Target, small ribosomal subunit protein bS6: MAKYETMLITSAALDEEATAALVGKFKTLIENNGTIDSIDEWGKRRLAYPINDEEEGVYTVINFTSEPSFPAELDRVYKITEGVMRSLIVAHEE

Starting nanobody: QVQLQESGGGLVQAGGSLRLSCAASGFTGSIFSTGWYRQAPGKEREFVAAIDSDGSTTYADSVKGRFTISRDNAKNTVYLQMNSLKPEDTAVYYCAAEVLRRSKLTEYWGQGTQVTVSS

Predicted starting complex, target first:
């Protein structure tokens, strides 16, 4: 088991219900494969640069613990899921 | 301490090419994105191009087809290849990076490099 941090940016065009459902999908995926240590919902923020003509995104940061094989699966699911604009998964540093 | 150092600026004739480099050092986190911005005298700083952690690229409309951003992860360096340069591309070019560490997203900026395109 190792500790990870992921930042997920979802489309600001989604309403609150759709955003919660999308983020909830990833919370469940992480919980099925490890333990969520914390969730920080940063909310809607201006992007550093536009993506698909959108200038804002909804930011969620999740710290979790899992086997080292899981982050690759999380990344794969992020990349095939509509509404996910950007994501990053990093291992915690020593 | 994260440090960004731009290089490769200079004077070039219209129609020419120039390659900018942004070397990153000293980070204690993961780079989420690296981008180029420019500021001409009397104007606001504007976005030029960016590359994210997955290698996806984004360009301002004014440079699409002429500029190419790329990254060499082994050297922690991001490049901006500028082709078909125009006098309106004259500006100070800044490199900026977003770094995620301990649930904090921090933006770092270089000192800038001058690009001057003569007609």
């Amino acid at each position: 088991m190792a500790k990870y941090e992921t930042m997920l940016i979802t489309s600001a065009a989604l309403d609150e219900e759709a955003t919660a459902a999308l983020v909830g999908k990833f919370k469940t995926l992480i919980e099925n494969n490890g333990t969520i240590d914390s969730i920080d919902e940063w909310g809607k923020r201006r992007l550093a640069y536009p993506i698909n003509d959108e200038e804002e995104g909804v930011y969620t940061v999740i710290n979790f613990t899992s086997e080292p094989s899981f982050p690759a699966e999380l990344d794969r699911v992020y990349k095939i899921t509509e509404g996910v604009m950007r994501s990053l998964i990093v291992a915690h540093e020593e | 301490q994260v440090q960004l150092q731009e290089s490769g600026g200079g004077l070039v004739q219209a129609g020419g090419s120039l390659r900018l480099s942004c070397a990153a050092s000293g980070f204690t986190g993961s780079i989420f994105s690296t981008g180029w911005y420019r500021q001409a005298p009397g104007k606001e700083r504007e976005f030029v191009a960016a590359i994210d952690s997955d290698g996806s690229t984004t360009y301002a409309d004014s440079v699409k087809g002429r500029f190419t951003i790329s990254r060499d992860n082994a050297k922690n360096t991001v490049y901006l290849q500028m082709n078909s340069l125009k006098p309106e591309d004259t500006a100070v070019y800044y490199c900026a990076a977003e770094v995620l560490r301990r649930s904090k997203l921090t933006e770092y900026w270089g000192q800038g490099t001058q690009v001057t395109v003569s007609s």

The site centred on the target's β-strands, where M7, W42, L88 and V90 offered nonpolar surface alongside the polar E5, N63 and R86. Target loops added A48, Y49 and E93, and a helix added K79. The starting nanobody met the strands with CDR1 and CDR3, while residues from its framework and all three CDRs gathered around target A48 and Y49. Numbering runs sequentially along each chain and follows no antibody scheme.

Every structure and effect reported here came from computer prediction rather than measurement. Each mutant was made by editing the incumbent, the best nanobody up to that point.

## Mutant 1

The edits were F32->L in CDR1 and T58->D in CDR2. F32 had spread across target M7, I9, R86, S87 and L88, and T58 had rested on target Y49. Predicted binding improved, and this mutant became the incumbent.

L32 kept only target R86 and L88, and D58 stayed on Y49. Elsewhere, binder S33 and S53 gained hydrogen bonds to target R86 and the S87 backbone, respectively, and binder F47 reached target P50. The smaller leucine may have let its neighbours settle closer, although neither edit was tested alone.

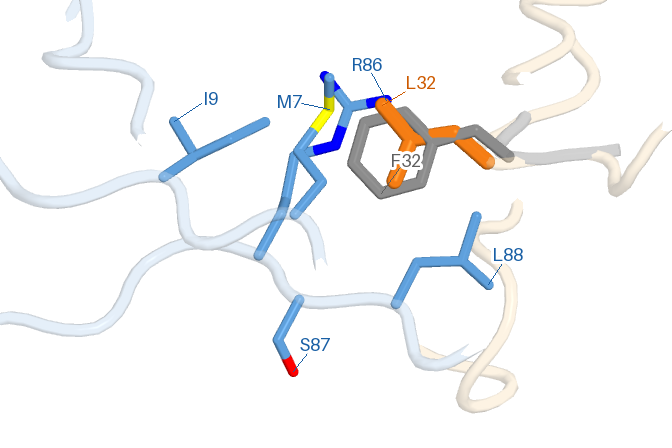
F32->L beside target M7, I9, R86, S87 and L88, with the old side chain gray, the new one orange and target residues blue. These views use one predicted model apiece and draw its polar contacts as dashes; only those that persist from model to model count as bonds in the text.

## Mutant 2

S33->M was combined with K104->Y and L105->F. In CDR1, S33 had touched target Y49 and hydrogen-bonded to R86. In CDR3, K104 had grazed target W42, while L105 lay against M7 and W42. The mutant was predicted to bind far worse, and no reliable arrangement of the complex emerged. Loss of the serine hydroxyl or crowding by the new rings could have been responsible.

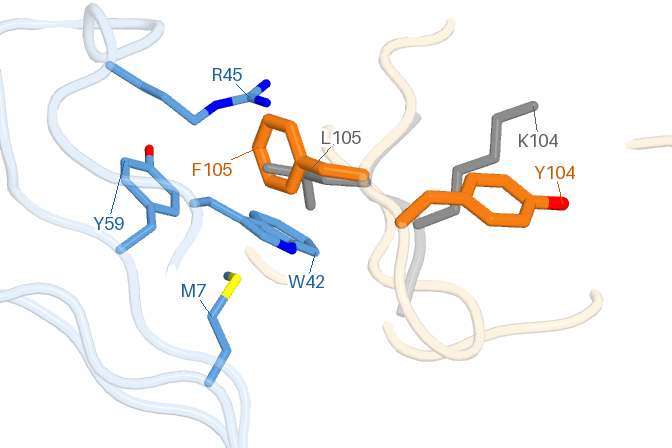
L105->F and K104->Y with target M7, W42, R45 and Y59.

## Mutant 3

I31->M altered a CDR1 residue in marginal contact with target L88, and S53->T a CDR2 residue hydrogen-bonded to the target S87 backbone. Predicted binding was sharply reduced. The nanobody could not be placed with confidence, so no contacts explained why such conservative edits cost so much.

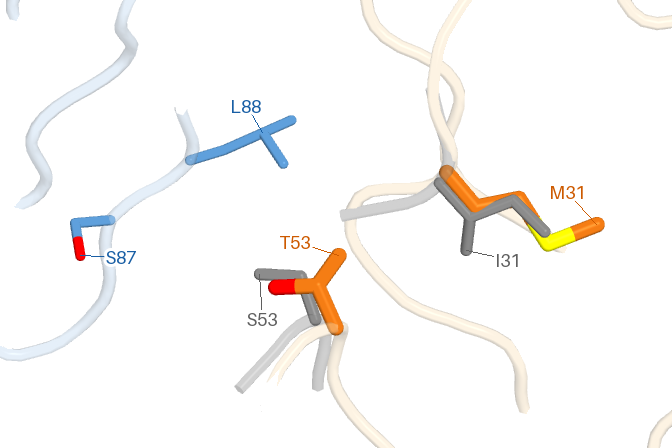
S53->T and I31->M near target S87 and L88.

## Mutant 4

Both L100->R and R102->H lay in CDR3. L100 had covered target E5, M7 and L88, whereas R102 had only brushed E5. A large reduction in predicted binding followed, and the docking was uncertain. A charged group was plausibly a poor match for target M7 and L88, even with the acidic E5 nearby, but the histidine may have contributed.

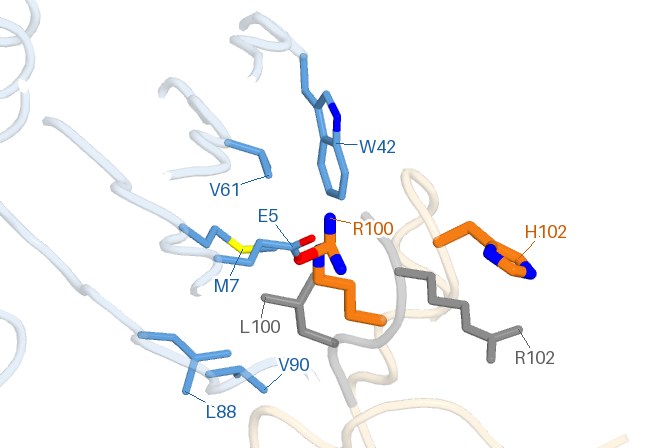
L100->R and R102->H with target E5, M7, W42, V61, L88 and V90.

## Mutant 5

This mutant carried L32->Y, A50->Y and D54->S. L32 had touched target R86 and L88. In CDR2, A50 had met target Y49, and D54 had lain against K79, near the like-charged D75. Predicted binding was greatly reduced, leaving no dependable geometry. The two tyrosines may have needed more room than the interface allowed.

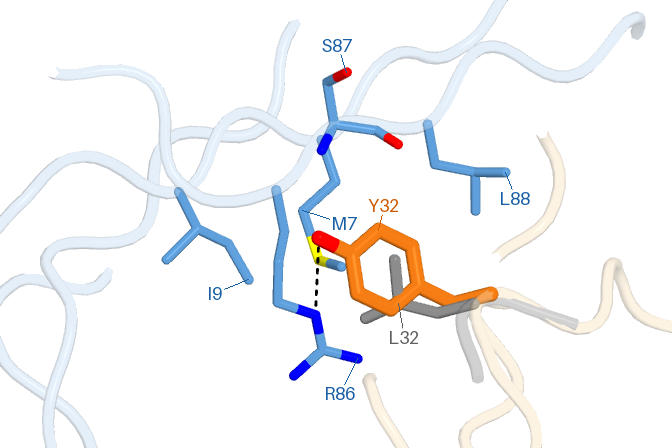
L32->Y beside target M7, I9 and R86 to L88.

## Mutant 6

D52->L in CDR2 accompanied L100->F and S103->F in CDR3. D52 had skimmed target Y49 and R86, and L100 had covered E5, M7 and L88. S103 had hydrogen-bonded to target E5 and N63, with a further backbone bond to E5. The combination was predicted to bind much worse.

L52 lay on target R86 and F100 added W42 and V61, but F103 merely leaned on N63. Binder D58 gained a hydrogen bond to target Y49, while binder S53 lost its bond to target S87. The lost polar bonds probably outweighed the added nonpolar contact.

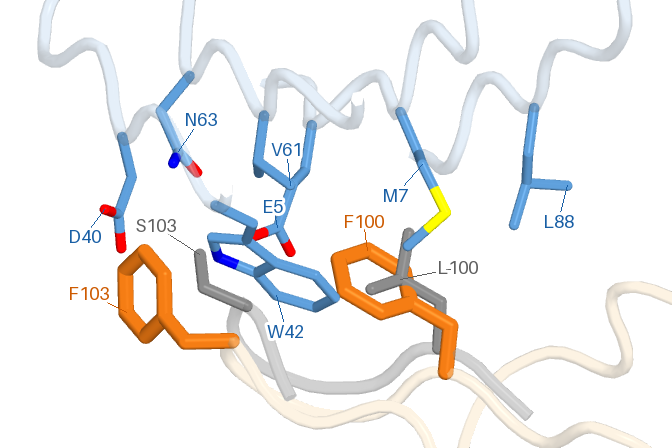
L100->F and S103->F among target E5, M7, W42, V61, N63 and L88.

## Mutant 7

L32->F, S33->G and S53->R replaced residues that had, respectively, touched target R86 and L88, bridged Y49 and R86, and hydrogen-bonded to the S87 backbone. Predicted binding fell steeply, and the modelled complex was unreliable. Since the starting design had accommodated F32, removal of the two serine hydroxyls was the likelier cause.

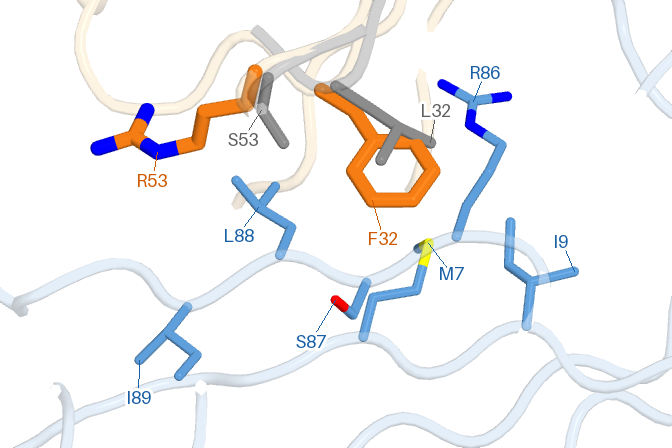
L32->F and S53->R with target M7, I9 and R86 to I89.

## Mutant 8

S30->M changed a CDR1 contact with target V90, and L105->I changed the leucine lying on target M7 and W42. This pair was predicted to bind far worse, with no trustworthy placement. Either extra length at position 30 or branching nearer the backbone at 105 might have spoiled the fit.

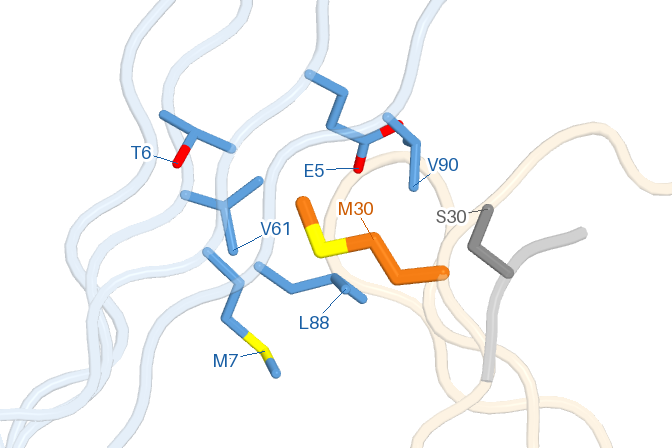
S30->M with target E5, T6, M7, V61, L88 and V90.

## Mutant 9

S53->R and S103->T replaced two hydrogen-bonding serines, the first paired with the target S87 backbone and the second with E5 and N63. Predicted binding was strongly reduced.

T103 preserved the serine's bonds and added contact with target D40 and V61. R53 lay on target L88 without the backbone bond. That loss pointed toward position 53, though a cost from the threonine methyl could not be excluded.

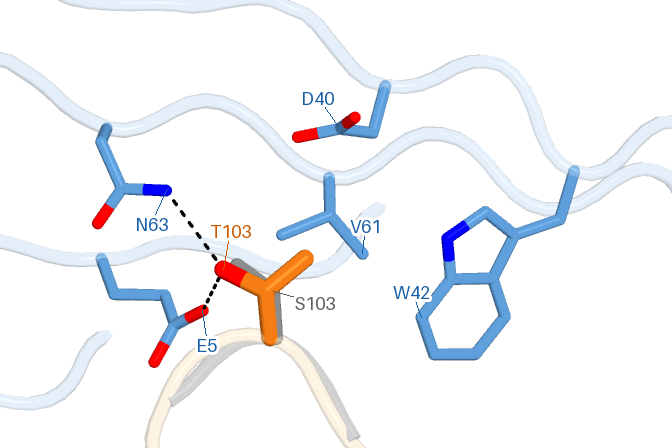
S103->T beside target E5, D40, W42, V61 and N63.

## Mutant 10

S30->L and A50->L enlarged two small residues that had touched target V90 and Y49, respectively. The result was much worse predicted binding and an unresolved interface. Both target partners can pair with leucine in principle, so lack of space was a more plausible obstacle than chemistry.

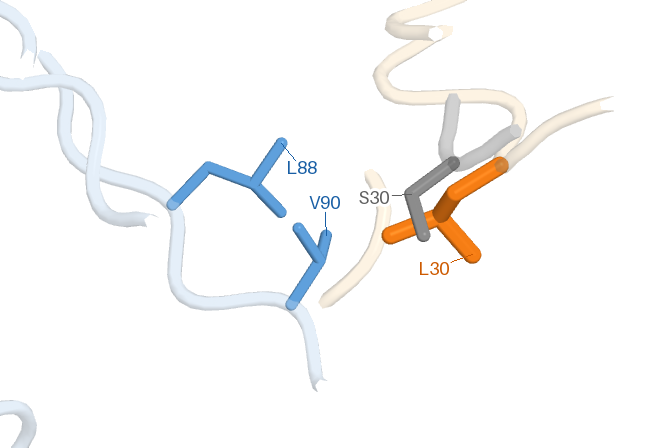
S30->L near target L88 and V90.

## Mutant 11

D54->R came with E107->D in CDR3. D54 had sat against target K79 and close to the acidic D75, while E107 had scarcely reached target A48. The mutant was predicted to bind better and took over as incumbent.

R54 stretched along target K79, R86 and S87 and hydrogen-bonded to the backbone of V84 and M85. D107 made no lasting contact. Arginine probably helped by removing the repulsion from target D75 and bringing donors to backbone carbonyls, although its effect was not isolated.

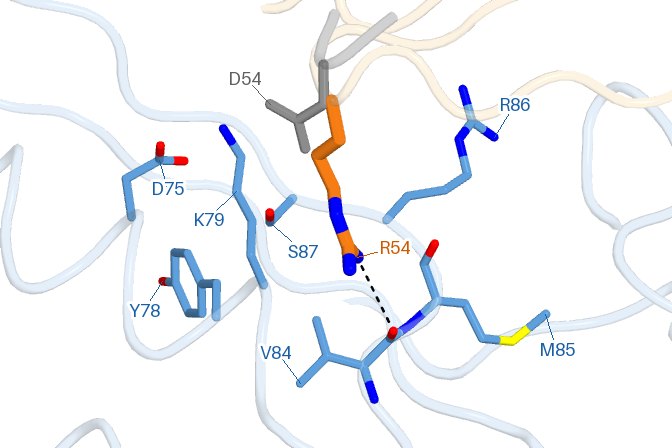
D54->R among target D75, Y78, K79 and V84 to S87.

## Mutant 12

R102->I and S103->G edited CDR3 neighbours that each made a backbone hydrogen bond to target E5. The S103 side chain had also bonded to target E5 and N63. Predicted binding was reduced. Both backbone bonds survived, but the side-chain bonds vanished, suggesting that the hydroxyl mattered. Losing the arginine's charge may have added to the cost.

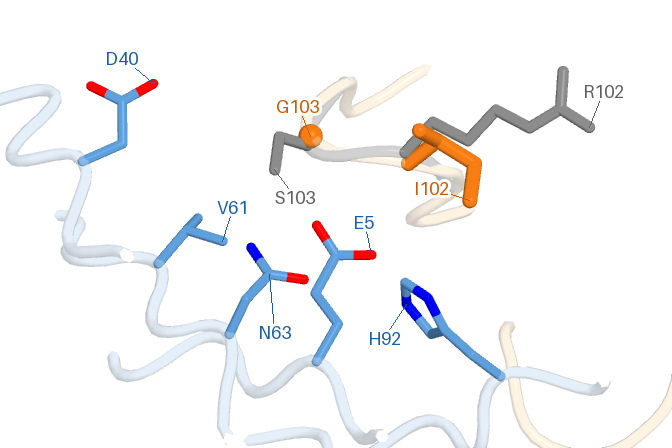
S103->G and R102->I with target E5, D40, V61, N63 and H92.

## Mutant 13

L32->Y replaced the leucine on target R86 and L88, and S103->K the serine bonded to target E5 and N63. Predicted binding dropped by a wide margin, and the complex was too uncertain to read. Both side chains may have been too large, even though lysine complemented the charge of target E5.

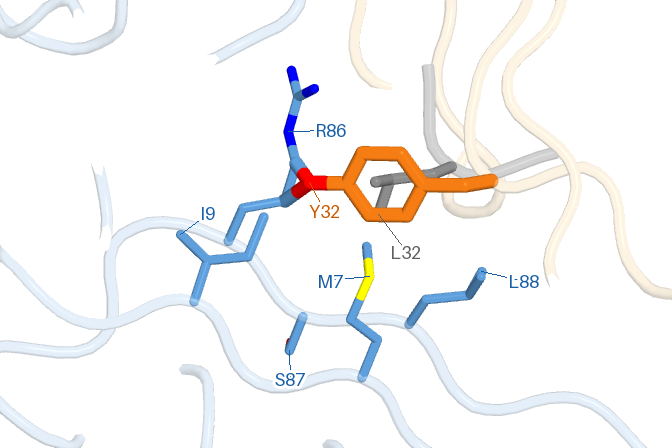
L32->Y with target M7, I9 and R86 to L88.

## Mutant 14

The edits were T34->I in CDR1, S56->Q in CDR2 and L100->F. Neither T34 nor S56 had held a steady contact, while L100 had covered target E5, M7 and L88. Predicted binding improved, making this the incumbent.

F100 kept the leucine's partners and added target T6 and V61. I34 still made no steady contact, and Q56 only brushed target I51, N52 and M85. Contacts from binder S30 to target V90 and binder F47 to target P50 receded. Fuller coverage of the strands by the ring was the likeliest benefit, which suggested that mutant 6 had suffered from its other edits.

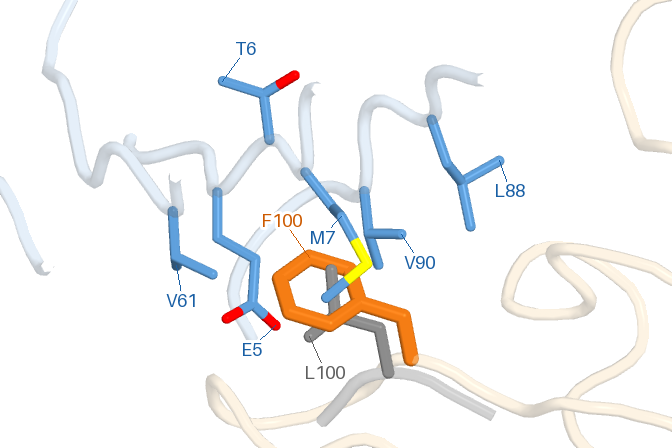
L100->F against target E5, T6, M7, V61, L88 and V90.

## Mutant 15

S30->R, S33->I and R54->N were made together. S30 had by now only grazed target L88 and V90, and S33 had touched Y49. R54 had lain along target K79 and R86, bonding to the V84 and M85 backbone. The mutant was predicted to bind far worse.

R30 formed salt bridges with target E5 and E93, and I33 touched Y49 and R86, but N54 retained only K79. Asparagine was probably too short to reach the target backbone, and the new salt bridges evidently did not compensate.

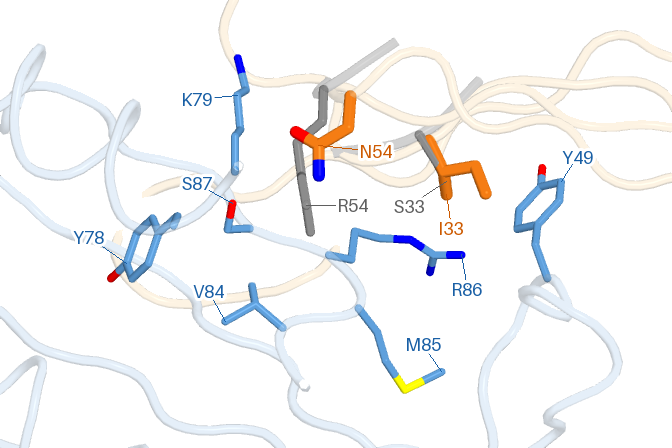
R54->N and S33->I with target Y49, Y78, K79 and V84 to S87.

## Mutant 16

D58->T and F100->L restored two starting residues. D58 had touched target Y49 and I51, and F100 had spanned E5, T6, M7, V61 and L88. The reversal reduced predicted binding.

T58 lost target I51, L100 lost T6 and V61, and the salt bridge from binder R101 to target E93 disappeared. This agreed with a benefit from the ring at 100, without separating it from that of D58.

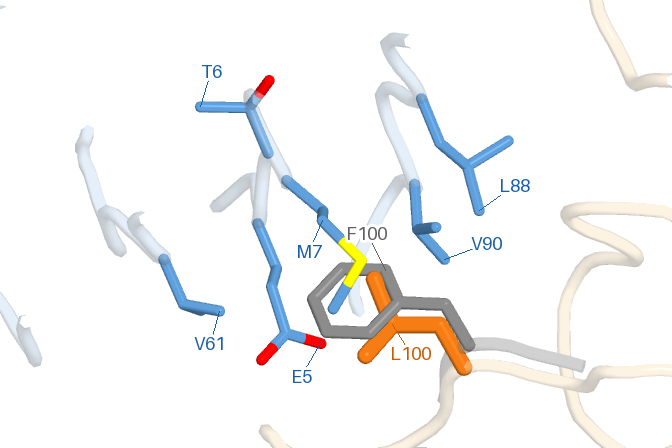
F100->L against target E5, T6, M7, V61, L88 and V90.

## Mutant 17

G29->V changed a CDR1 glycine at the fringe of target L88 and V90, and A50->M the alanine on target Y49. Predicted binding was heavily reduced.

V29 remained peripheral. M50 still touched target Y49, which gained contacts with binder G35 and Y37 but lost binder D58. Bulk at 50 may have shifted the fit around this tyrosine, consistent with mutants 5 and 10, though the contacts gave no clear explanation.

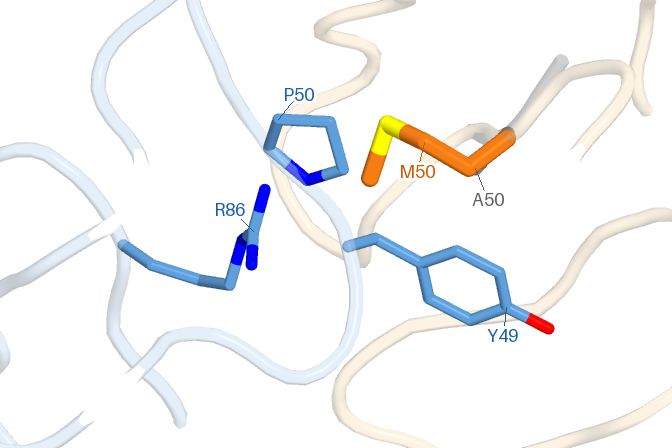
A50->M beside target Y49, P50 and R86.

## The resulting interface

Mutant 14 was the best design overall: QVQLQESGGGLVQAGGSLRLSCAASGFTGSILSIGWYRQAPGKEREFVAAIDSRGQTDYADSVKGRFTISRDNAKNTVYLQMNSLKPEDTAVYYCAAEVFRRSKLTDYWGQGTQVTVSS

It carried F32->L, T34->I, D54->R, S56->Q, T58->D, L100->F and E107->D. Its interface was modelled with confidence, and it was predicted to bind far better than the starting nanobody.

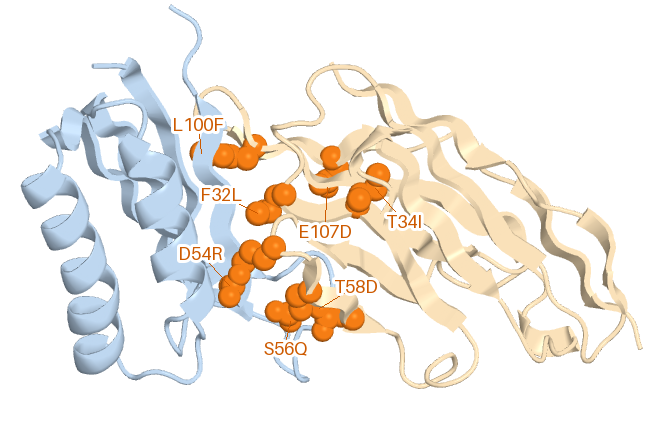
The final complex, with the target pale blue, the binder pale orange and side chains that differ from the start as orange spheres.

On this target, the predictions favored nonpolar cover for the strands: phenylalanine at binder position 100 over target M7, V61 and L88, with leucines at 32 on R86 and L88 and at 105 on M7 and W42. Around that patch they favored well-placed hydrogen bonds, from a long arginine at 54 to the target V84 and M85 backbone, a serine at 53 to the S87 backbone, and a serine at 103 to E5 and N63. Small binder residues at 33 and 50 joined F47 and D58 around target Y49, while binder R101 and R102 paired with target E93.

The predictions disfavored mutants with added bulk at binder positions 30, 33 or 50, tyrosine at 32, a positive charge at 100, or replacements of S53 or S103. Because edits always came in groups, these preferences remained inferences. Added contacts seldom improved predicted binding when established hydrogen bonds were given up in exchange.